The target was a response regulator transcription factor from Actinomycetes, and the sequence used may be only one domain of it. Response regulators are the output proteins of bacterial two-component signalling systems. The binder was a nanobody of 125 residues. Both chains were numbered sequentially from their first residue, so the nanobody positions do not follow an antibody scheme.

Target sequence: MGAAREVLLAEPGLDREACAAVVAGAGLPRPPRAWPCELTDREVDVLRLAARGLTNRAIAGALGVAERTVGHHLAHVYDKTGRRTRAGAAVFAMEHGLLPG

Starting nanobody: QVQLVESGGGSVQAGGSLRLSCAASGTIFNYNPMGWFRQAPGKEREGVAALSYNGGTAYYADSVKGRFTVSLDNAKNTVYLQMNSLKPEDTALYYCAARLLVTGSYLDEGYYDYWGQGTQVTVSA

The predicted pose of the binder on its target:
């Protein structure tokens, strides 16, 4: 209840339960379009490419956006996931199954 | 490793139907869009149909709208392409593909990262 929402992640990161995905029923797929930590489709794209090691410039080229826009999306990813580095964000992506393979 | 395996290709007379299947390792289609592409002899590969992640929105090339339907069976990790009212112009090697990115054009092969080996569809006059 209230204790489940307490911030036990005083280090880099937010309340772990705020990012937890809800699994609807055993053997059923998760509800569509529900990314962890309320990440948007664009933030997931940026996160996935960053986790694969692309620079902001390479991500910008891949997404057809300005490099500064990539930086803004990464900042939002950091805020939403509670991770403070690219390495931390990459670990987040792996832990939440956001990287196929 | 992501693996995509197409099946269901074959020969059919014009006006006939075929259903292609694309089976994936794991649950890739829950989090990753997919597309069907085709390449006729001597032509560039072209996007035919696509689904956003988790079977959300379907997209179709103008040449197949109303005749082809793409769908997802999450329980089987399998995507289908139902092809009705087939024409000789639909003769091609059909590829299943999936992509990491969830935004951007769905029928542009340049966005796709994982490809199957292809299955042949032949439509005789």
């Amino acid at each position: 209840m209230g204790a489940a929402r307490e911030v036990l992640l005083a280090e880099p990161g937010l309340d772990r339960e705020a990012c937890a995905a809800v699994v609807a029923g055993a053997g059923l797929p998760r509800p569509p379009r529900a990314w962890p930590c309320e990440l948007t489709d664009r933030e997931v794209d940026v996160l996935r490419l960053a986790a694969r090691g692309l620079t902001n410039r390479a991500i910008a080229g891949a997404l057809g956006v300005a490099e500064r826009t990539v930086g803004h999306h990464l900042a939002h990813v950091y805020d939403k996931t509670g991770r403070r580095t690219r390495a931390g964000a990459a670990v987040f992506a792996m832990e939440h199954g956001l990287l196929p393979g | 490793q992501v693996q995509l395996v197409e099946s269901g290709g074959g020969s059919v007379q014009a006006g006939g139907s075929l259903r292609l299947s694309c089976a994936a390792s794991g649950t890739i289609f829950n989090y990753n869009p997919m597309g069907w592409f085709r390449q006729a002899p001597g032509k560039e590969r072209e996007g035919v149909a696509a689904l956003s992640y988790n079977g959300g929105t379907a997209y179709y090339a103008d040449s197949v709208k109303g005749r082809f339907t793409v769908s997802l069976d999450n329980a089987k990790n399998t995507v289908y392409l139902q092809m009705n009212s087939l024409k000789p112009e639909d003769t091609a090697l059909y590829y299943c593909a999936a992509r990491l990115l969830v935004t951007g054009s769905y029928l542009d092969e340049g966005y796709y990262d994982y490809w199957g080996q292809g299955t042949q569809v032949t439509v005789s006059a």

No nanobody described here was made or tested; the structures and the binding effects alike were computed.

The site on the target combined a helical face with neighbouring loops. The helices offered D41, R42, D45, R48, L49 and R52, with A62, L63 and H96 nearby. The loops supplied a stretch from R30 to P36, including W35, and a second patch at G97, L98 and P100. Acids, arginines and hydrophobic surface therefore lay close together. In the starting model, CDR3 of the nanobody ran along the helix through L100, L101, V102 and T103, Y53 of CDR2 met W35 and D41, and V2, I28 and Y114 lay against P100.

### N30Y + Y53W + Y111K

In the starting design, N30 (CDR1) and Y111 (CDR3) made no steady contact with the target. Y53 (CDR2) lay against W35 and D41 and hydrogen-bonded to both. The modelled complex suggested that the three replacements together tightened binding relative to the starting design, and they were carried forward. Y30 now rested on the target's G25, while W53 covered A34 and W35 and kept a hydrogen bond to D41. The larger aromatic surface at position 53 probably suited W35, although the gain could not be assigned to one replacement.

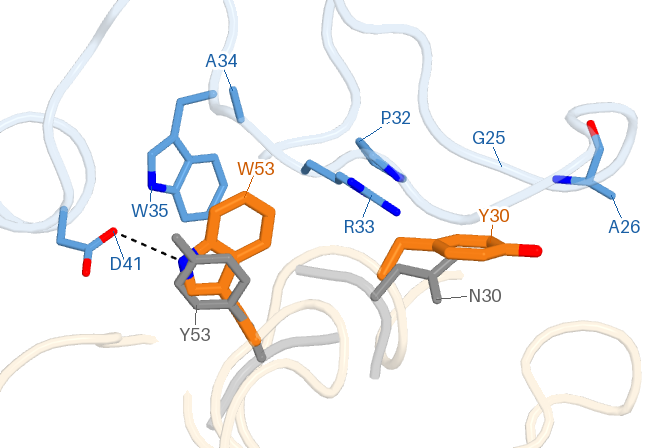
Close-up of N30Y and Y53W near the target's G25, A34, W35 and D41, with old side chains in gray, new ones in orange and target residues in blue. Only one of the repeated predictions is pictured each time, with dashes for its possible hydrogen bonds; the text counts only contacts that most of the models share.

### Y30T + N54W + V102N

Y30 touched G25, N54 (CDR2) only grazed P31, P32 and R33, and V102 (CDR3) lay against W35 and D41 while its backbone hydrogen-bonded to D45. With these replacements, the nanobody was predicted to grip the target far more loosely than the working design, which was kept. T30 lost its contact, but W54 reached R30 and R33, and N102 held its neighbours and added a side-chain hydrogen bond to D45. The contacts did not explain so large a loss.

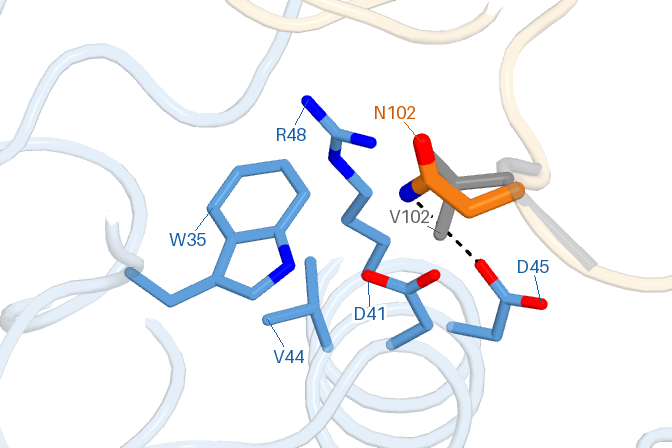
Close-up of V102N beside the target's W35, D41, D45 and R48.

### T27V + L101I

T27 (CDR1) had no steady contact, and L101 (CDR3) was packed among D45, L49 and L63. The binding call was improved relative to the working design, by prediction, and both replacements were adopted. V27 now met P100, taking over from I28, which lost that contact. I101 kept all three of its neighbours, and the side chain of Y30 gained a hydrogen bond to the backbone of P32. A hydrophobic side chain at position 27 plausibly suited P100, but the two replacements were not separated.

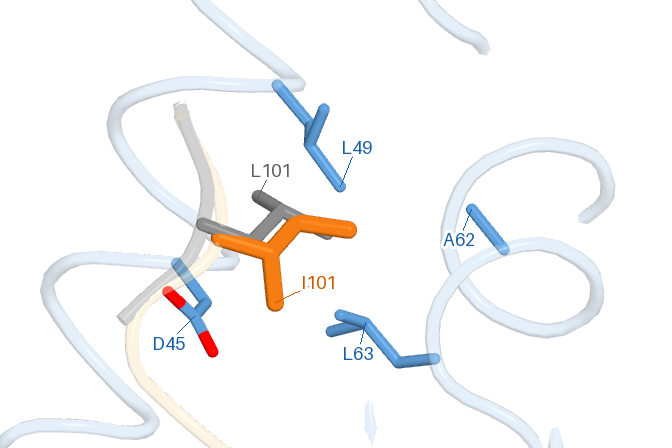
Close-up of L101I among the target's D45, L49, A62 and L63.

### L100E + T103R

L100 (CDR3) lay against R48 and P100, with its backbone hydrogen-bonded to R48. T103 (CDR3) touched D41, R42 and D45, with side-chain hydrogen bonds to R42 and D45 and a backbone one to D45. With the pair replaced, the predicted affinity fell steeply, and the working design stood. The model offered no placement reliable enough for new contacts to be read. One inference is that charge at position 100 was a poor exchange for a hydrophobic side chain beside P100, even with R48 close by.

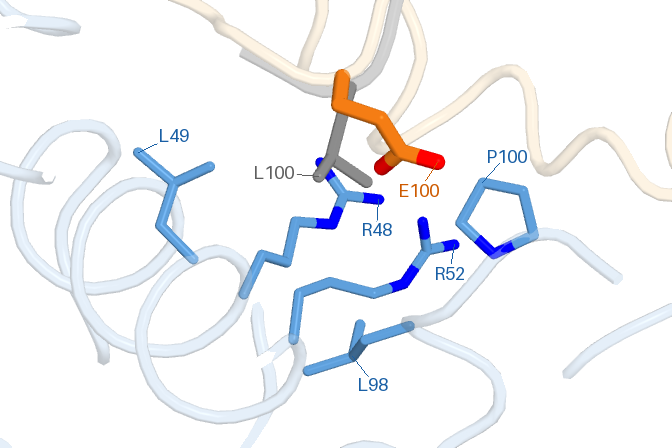
Close-up of L100E, laid onto the earlier pose, near the target's R48, L49, R52 and P100.

### Y30S + W53F + L100G

Y30 lay on P31 and hydrogen-bonded to the backbone of P32. W53 covered R33, A34, W35 and D41, with a hydrogen bond to D41, and L100 held R48 and P100. Swapped into the working design, the three changes were predicted to impair binding severely, and none was kept. No trustworthy pose emerged. All three side chains became smaller, so lost contact area was the likeliest common cause; F53 also had no group with which to hydrogen-bond to D41.

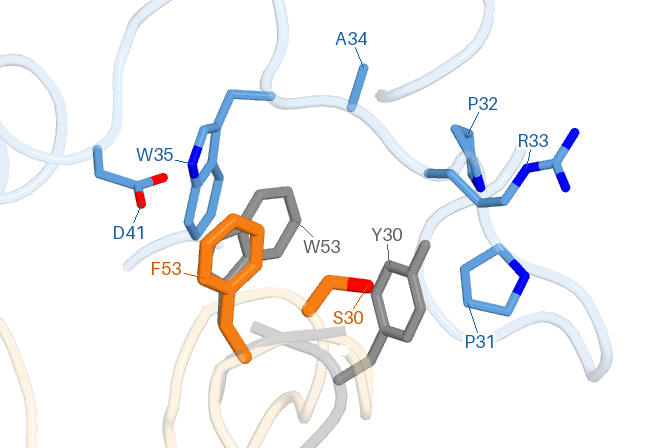
Close-up of Y30S and W53F, laid onto the earlier pose, near the target's P31, P32, W35 and D41.

### Y30F + W53Y + L100W

The same three positions were replaced again, starting from the contacts just described. Binding was predicted to be much poorer, and the working design was retained. F30 touched P31, P32, R33 and W35, and Y53 hydrogen-bonded to W35 and D41. W100 kept the old contacts of L100 and added R52 and L99. Elsewhere, V2 and V27 came away from P100, and N74 (framework) from P31. The bulk of W100 may have displaced these neighbours, so that its own wider contact brought no net benefit.

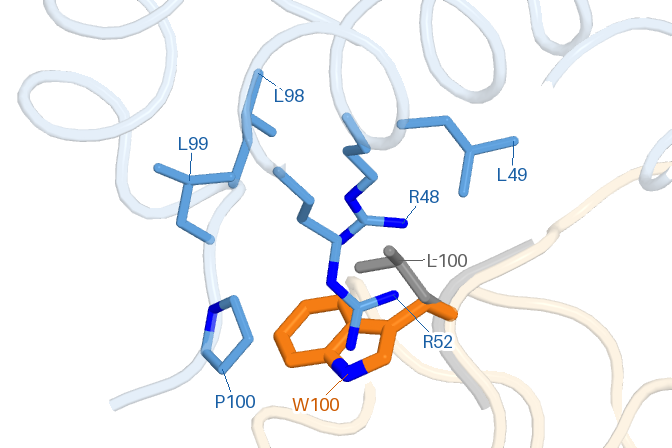
Close-up of L100W near the target's R48, R52, L99 and P100.

### Y30F + W53Y + T103Y

Here Y30F and W53Y were joined by a replacement at T103, which had bonded to R42 and D45 and touched D41. The modelled complex suggested that this variant bound far more loosely than the working design, which remained unchanged. F30 scarcely met V23 and A34. Y53 again bonded to W35 and D41, while Y103 kept R42 and the backbone hydrogen bond to D45 but lost the side-chain ones. The large ring was probably a poor fit where the small, polar threonine had been.

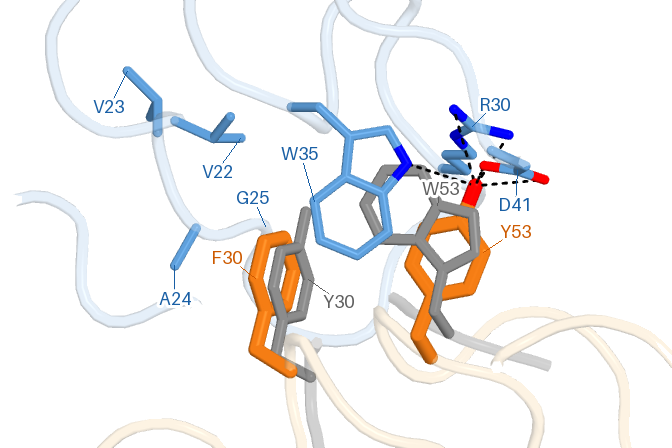
Close-up of Y30F and W53Y near the target's V23, G25, W35 and D41.

### L100I + D113E

L100 held R48 and P100, whereas D113 (CDR3) had no steady contact. Once both were replaced, the nanobody was predicted to grip the target about as tightly as the working design, and the changes were not carried forward. I100 kept the backbone hydrogen bond to R48 and reached L49 and R52 as well, and E113 formed a salt bridge with R52. V27 lost P100, however, and N74 lost P31. Gains and losses may simply have offset each other.

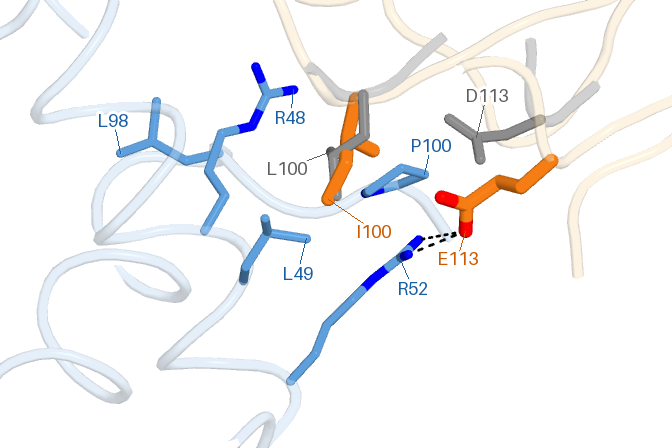
Close-up of L100I and D113E near the target's R48, L49, R52 and P100.

### L100I + Y106L + D113E

This variant repeated the previous pair and added Y106L, at a CDR3 position that had no steady contact. The binding call, again a prediction, was improved relative to the working design, and all three replacements were carried forward. I100 and E113 made the same contacts as before, while L106 still touched nothing steadily. V2, V27 and N74 lost their packing on the target. Since the pair without Y106L had been level, Y106L appeared to tip the balance in this setting, though the contacts did not show how.

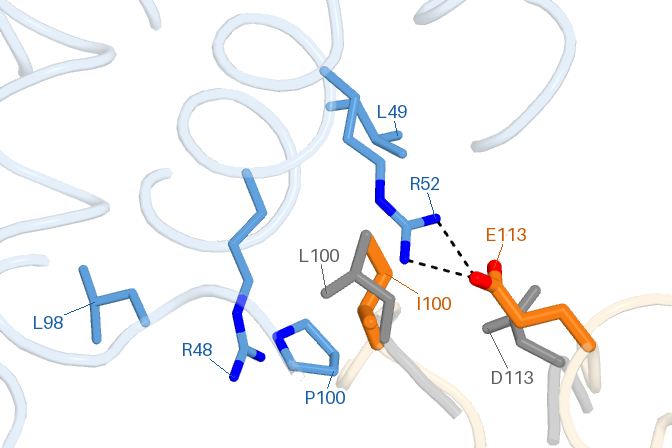
Close-up of L100I and D113E, from the variant that also carried Y106L, near the target's R48, L49, R52 and P100.

### V102P + T103A

V102 lay against W35 and D41, and T103 touched D41, R42 and D45; the backbones of both hydrogen-bonded to D45. With the two replaced, the predicted affinity dropped sharply, and the working design was kept. The model gave no dependable pose. Proline has no backbone NH to offer and alanine lacks the hydroxyl of threonine, so a loss of hydrogen bonding was a reasonable inference.

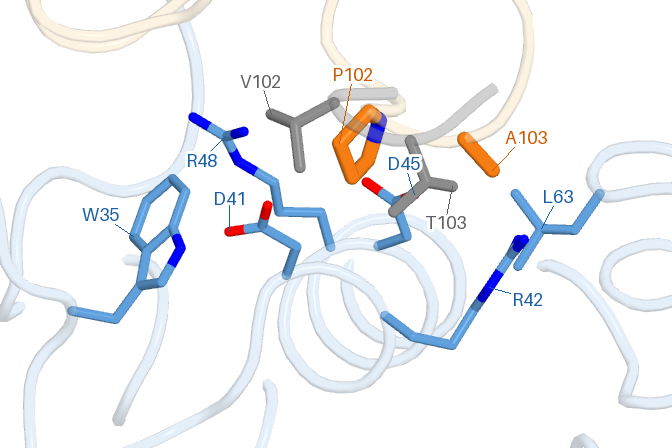
Close-up of V102P and T103A, laid onto the earlier pose, near the target's W35, D41, R42 and D45.

### W53Y + I101L + K111Y

W53 covered R33, A34 and W35, bonded to D41 through its side chain and to R33 through its backbone. I101 sat among D45, L49 and L63, and K111 only skirted A62. The combined change was predicted to impair binding badly, and the working design stayed in place. No new contacts could be read with confidence. The smaller aromatic surface of Y53 may have contributed, but the shares of the three replacements remained unknown.

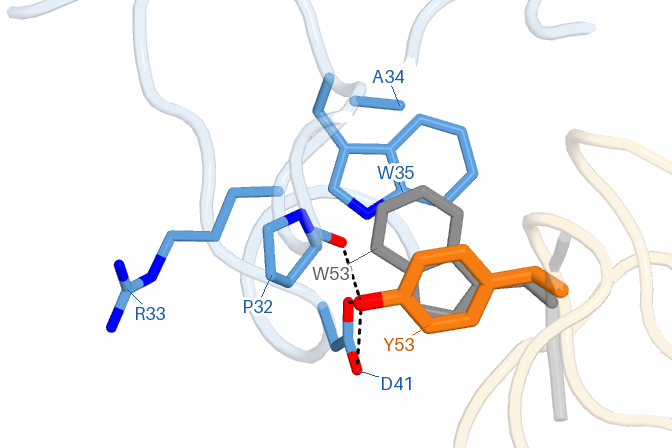
Close-up of W53Y near the target's R33, A34, W35 and D41.

### Y30G + W53T + T103Y

Y30 now rested on P31 alone, and W53 and T103 held the contacts already described. Binding was predicted to be far poorer with these replacements, which were dropped. G30 hardly met W35, T53 touched only W35, and Y103 kept R42 and its backbone hydrogen bond to D45. N32 (CDR1) also lost its hydrogen bond to R48, and I100 and I101 both left L49. The loss of two aromatic side chains from the loop contact was the plainest likely reason.

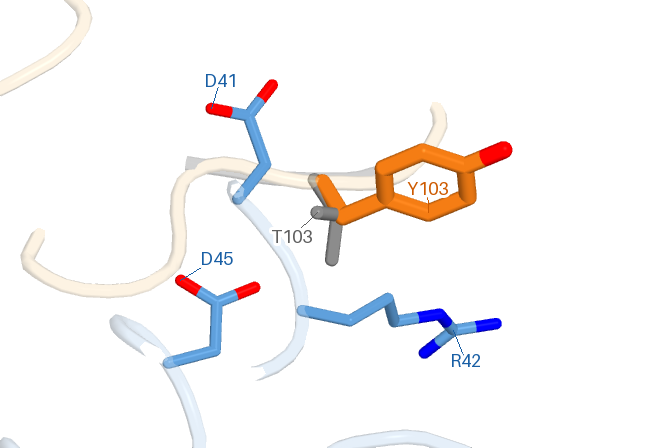
Close-up of T103Y near the target's D41, R42 and D45.

### Y30F + I100D + V102K

Y30 lay on P31, I100 on R48, L49, R52 and P100, and V102 on W35 and D41. The modelled complex suggested a much weaker hold than that of the working design, which was retained. The new pose was too uncertain to interpret. D100 would have been near two arginines and K102 near two acids, yet these apparent attractions did not rescue the variant. Charge probably fitted poorly where hydrophobic side chains had been packed.

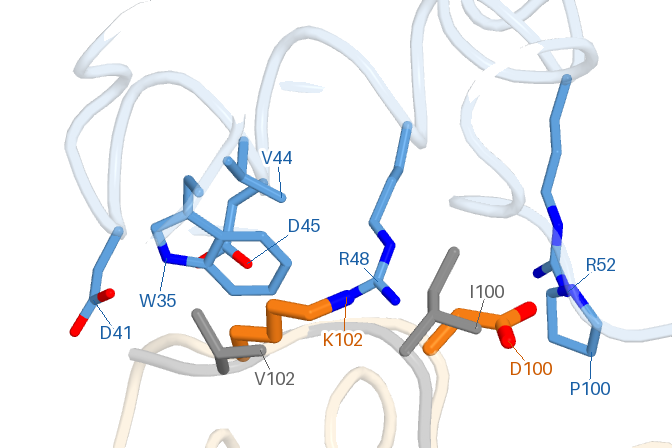
Close-up of I100D and V102K, laid onto the earlier pose, near the target's W35, D41, D45, R48 and R52.

### Y30K + N32R + Y114W

Y30 touched P31, N32 hydrogen-bonded to R48, and Y114 (CDR3) bonded to R52 and lay on P100. With these replacements, the nanobody was expected to grip the target far more loosely, and the working design was unchanged. K30 found no steady contact. R32 bonded to the backbone of L98 but stood close to R48, and W114 kept only P100. Repulsion between the like charges of R32 and R48 was a probable contributor.

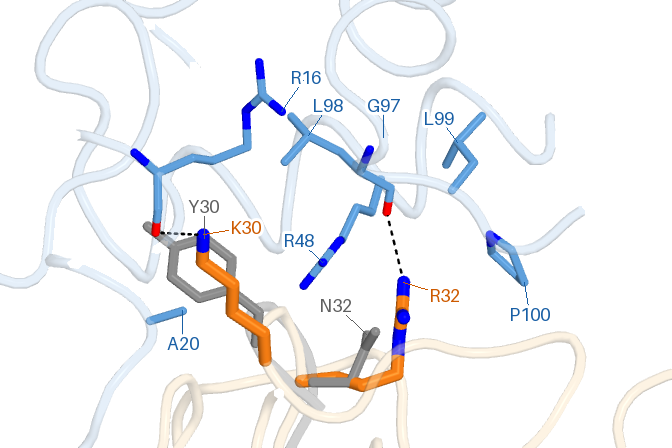
Close-up of Y30K and N32R, with the old binder laid onto the new pose, near the target's R48, G97, L98 and P100.

### N32V + N54G + I100Q

N32 bonded to R48, N54 rested on R33, and I100 packed around R48, L49, R52 and P100. The binding call was weakened relative to the working design, a plain loss in prediction, and the replacements were not kept. V32 and G54 barely reached their former partners. Q100 held its backbone hydrogen bond to R48 and its contact with P100, but no longer packed on R48, L49 or R52. The loss of hydrophobic contact at position 100 may have mattered, alongside the missing N32 hydrogen bond.

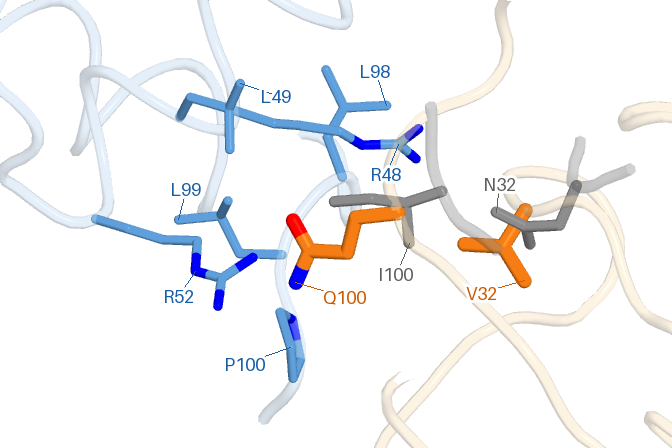
Close-up of N32V and I100Q near the target's R48, L49, R52 and P100.

### W53Y + V102A + T103S

W53 spanned R33 to W35 and bonded to D41, V102 met W35 and D41, and T103 bonded to R42 and D45. With all three replaced, the predicted affinity fell heavily, and the working design stood. No reliable contacts were returned. Serine retained a hydroxyl, but each of the three side chains was smaller than its predecessor, so reduced packing was the likeliest inference.

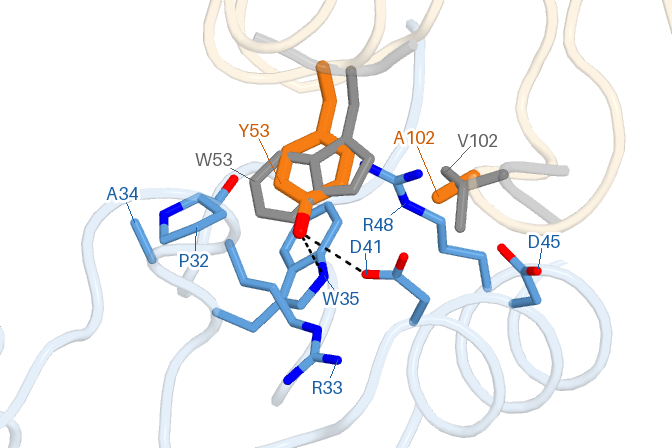
Close-up of W53Y and V102A near the target's R33, W35, D41 and D45.

### W53Y + V102Y + E113G

W53 and V102 held the contacts just given, and E113 formed its salt bridge with R52. Swapped into the working design, these changes were predicted to weaken binding greatly, and they were set aside. The pose could not be trusted. G113 had no charge with which to pair with R52, a clear chemical loss, though its share of the result could not be isolated.

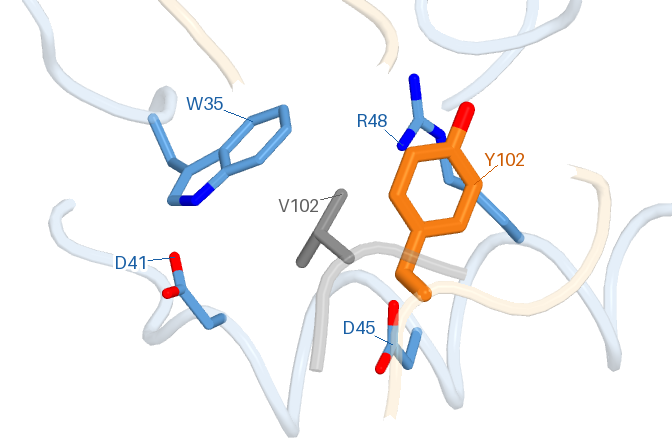
Close-up of V102Y, laid onto the earlier pose, near the target's W35, D41, D45 and R48.

### G26Y + K111V

G26 (CDR1) had no steady contact, and K111 merely brushed A62. Binding was predicted to be far poorer with the two replacements, and the working design was kept. Neither Y26 nor V111 gained a steady contact, the whole pose shifted, and I100 lost L49. A bulky side chain in place of glycine may have disturbed how the nanobody sat.

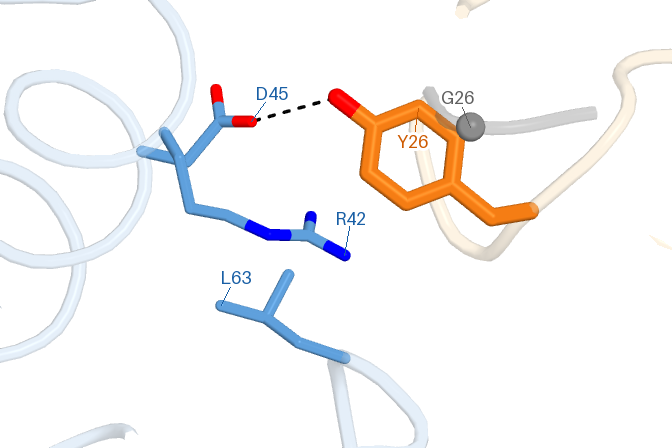
Close-up of G26Y, with the old binder laid onto the new pose, near the target's R42, D45 and L63.

### The final design

The best design overall was the variant that had introduced L100I + Y106L + D113E on top of the earlier gains. It was predicted to bind far more strongly than the starting nanobody, with a confidently modelled interface.

Final nanobody: QVQLVESGGGSVQAGGSLRLSCAASGVIFYYNPMGWFRQAPGKEREGVAALSWNGGTAYYADSVKGRFTVSLDNAKNTVYLQMNSLKPEDTALYYCAARIIVTGSLLDEGKYEYWGQGTQVTVSA

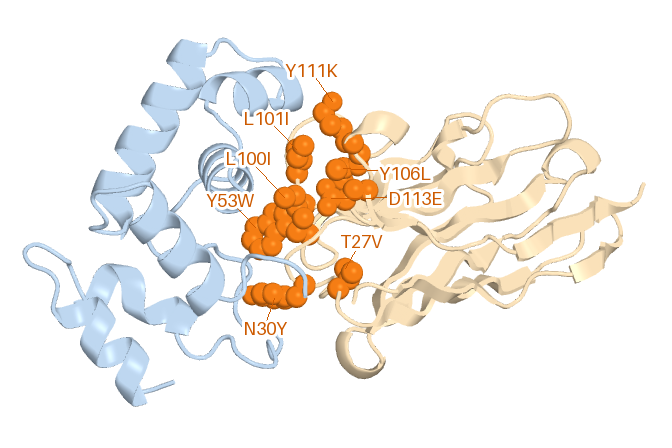
The whole final complex, with the target in pale blue, the nanobody in pale orange and the side chains that differ from the start as orange spheres.

### What this target wants from a binder

The predictions favored a large aromatic at position 53 that could cover A34 and W35 and also hydrogen-bond to D41. Tryptophan filled this role; every variant that replaced it with Y, F or T fell far behind, though always in company with other changes. Tyrosine at position 30, beside P31, was similarly favored over T, S, F, G and K, with the same reservation.

Along the helix, position 100 favored a medium-sized aliphatic side chain against R48 and P100. Leucine and isoleucine both served, whereas E, D, G, W and Q appeared only in weaker variants. Position 101 called for an aliphatic residue among D45, L49 and L63. Valine at 102 and threonine at 103 were best left alone: no variant that changed either one held its ground, even when N102 gained a hydrogen bond.

At the edges, the predictions favored a neutral, polar N32 for R48, and E113 and Y114 for R52. The main things to avoid were charge in the hydrophobic spots, added positive charge beside R48, and bulk at positions 26, 100 and 103. Y106L was a reminder that a residue without steady target contact could still matter. Because most replacements were tried in groups, these remain preferences drawn from predictions and not proven rules.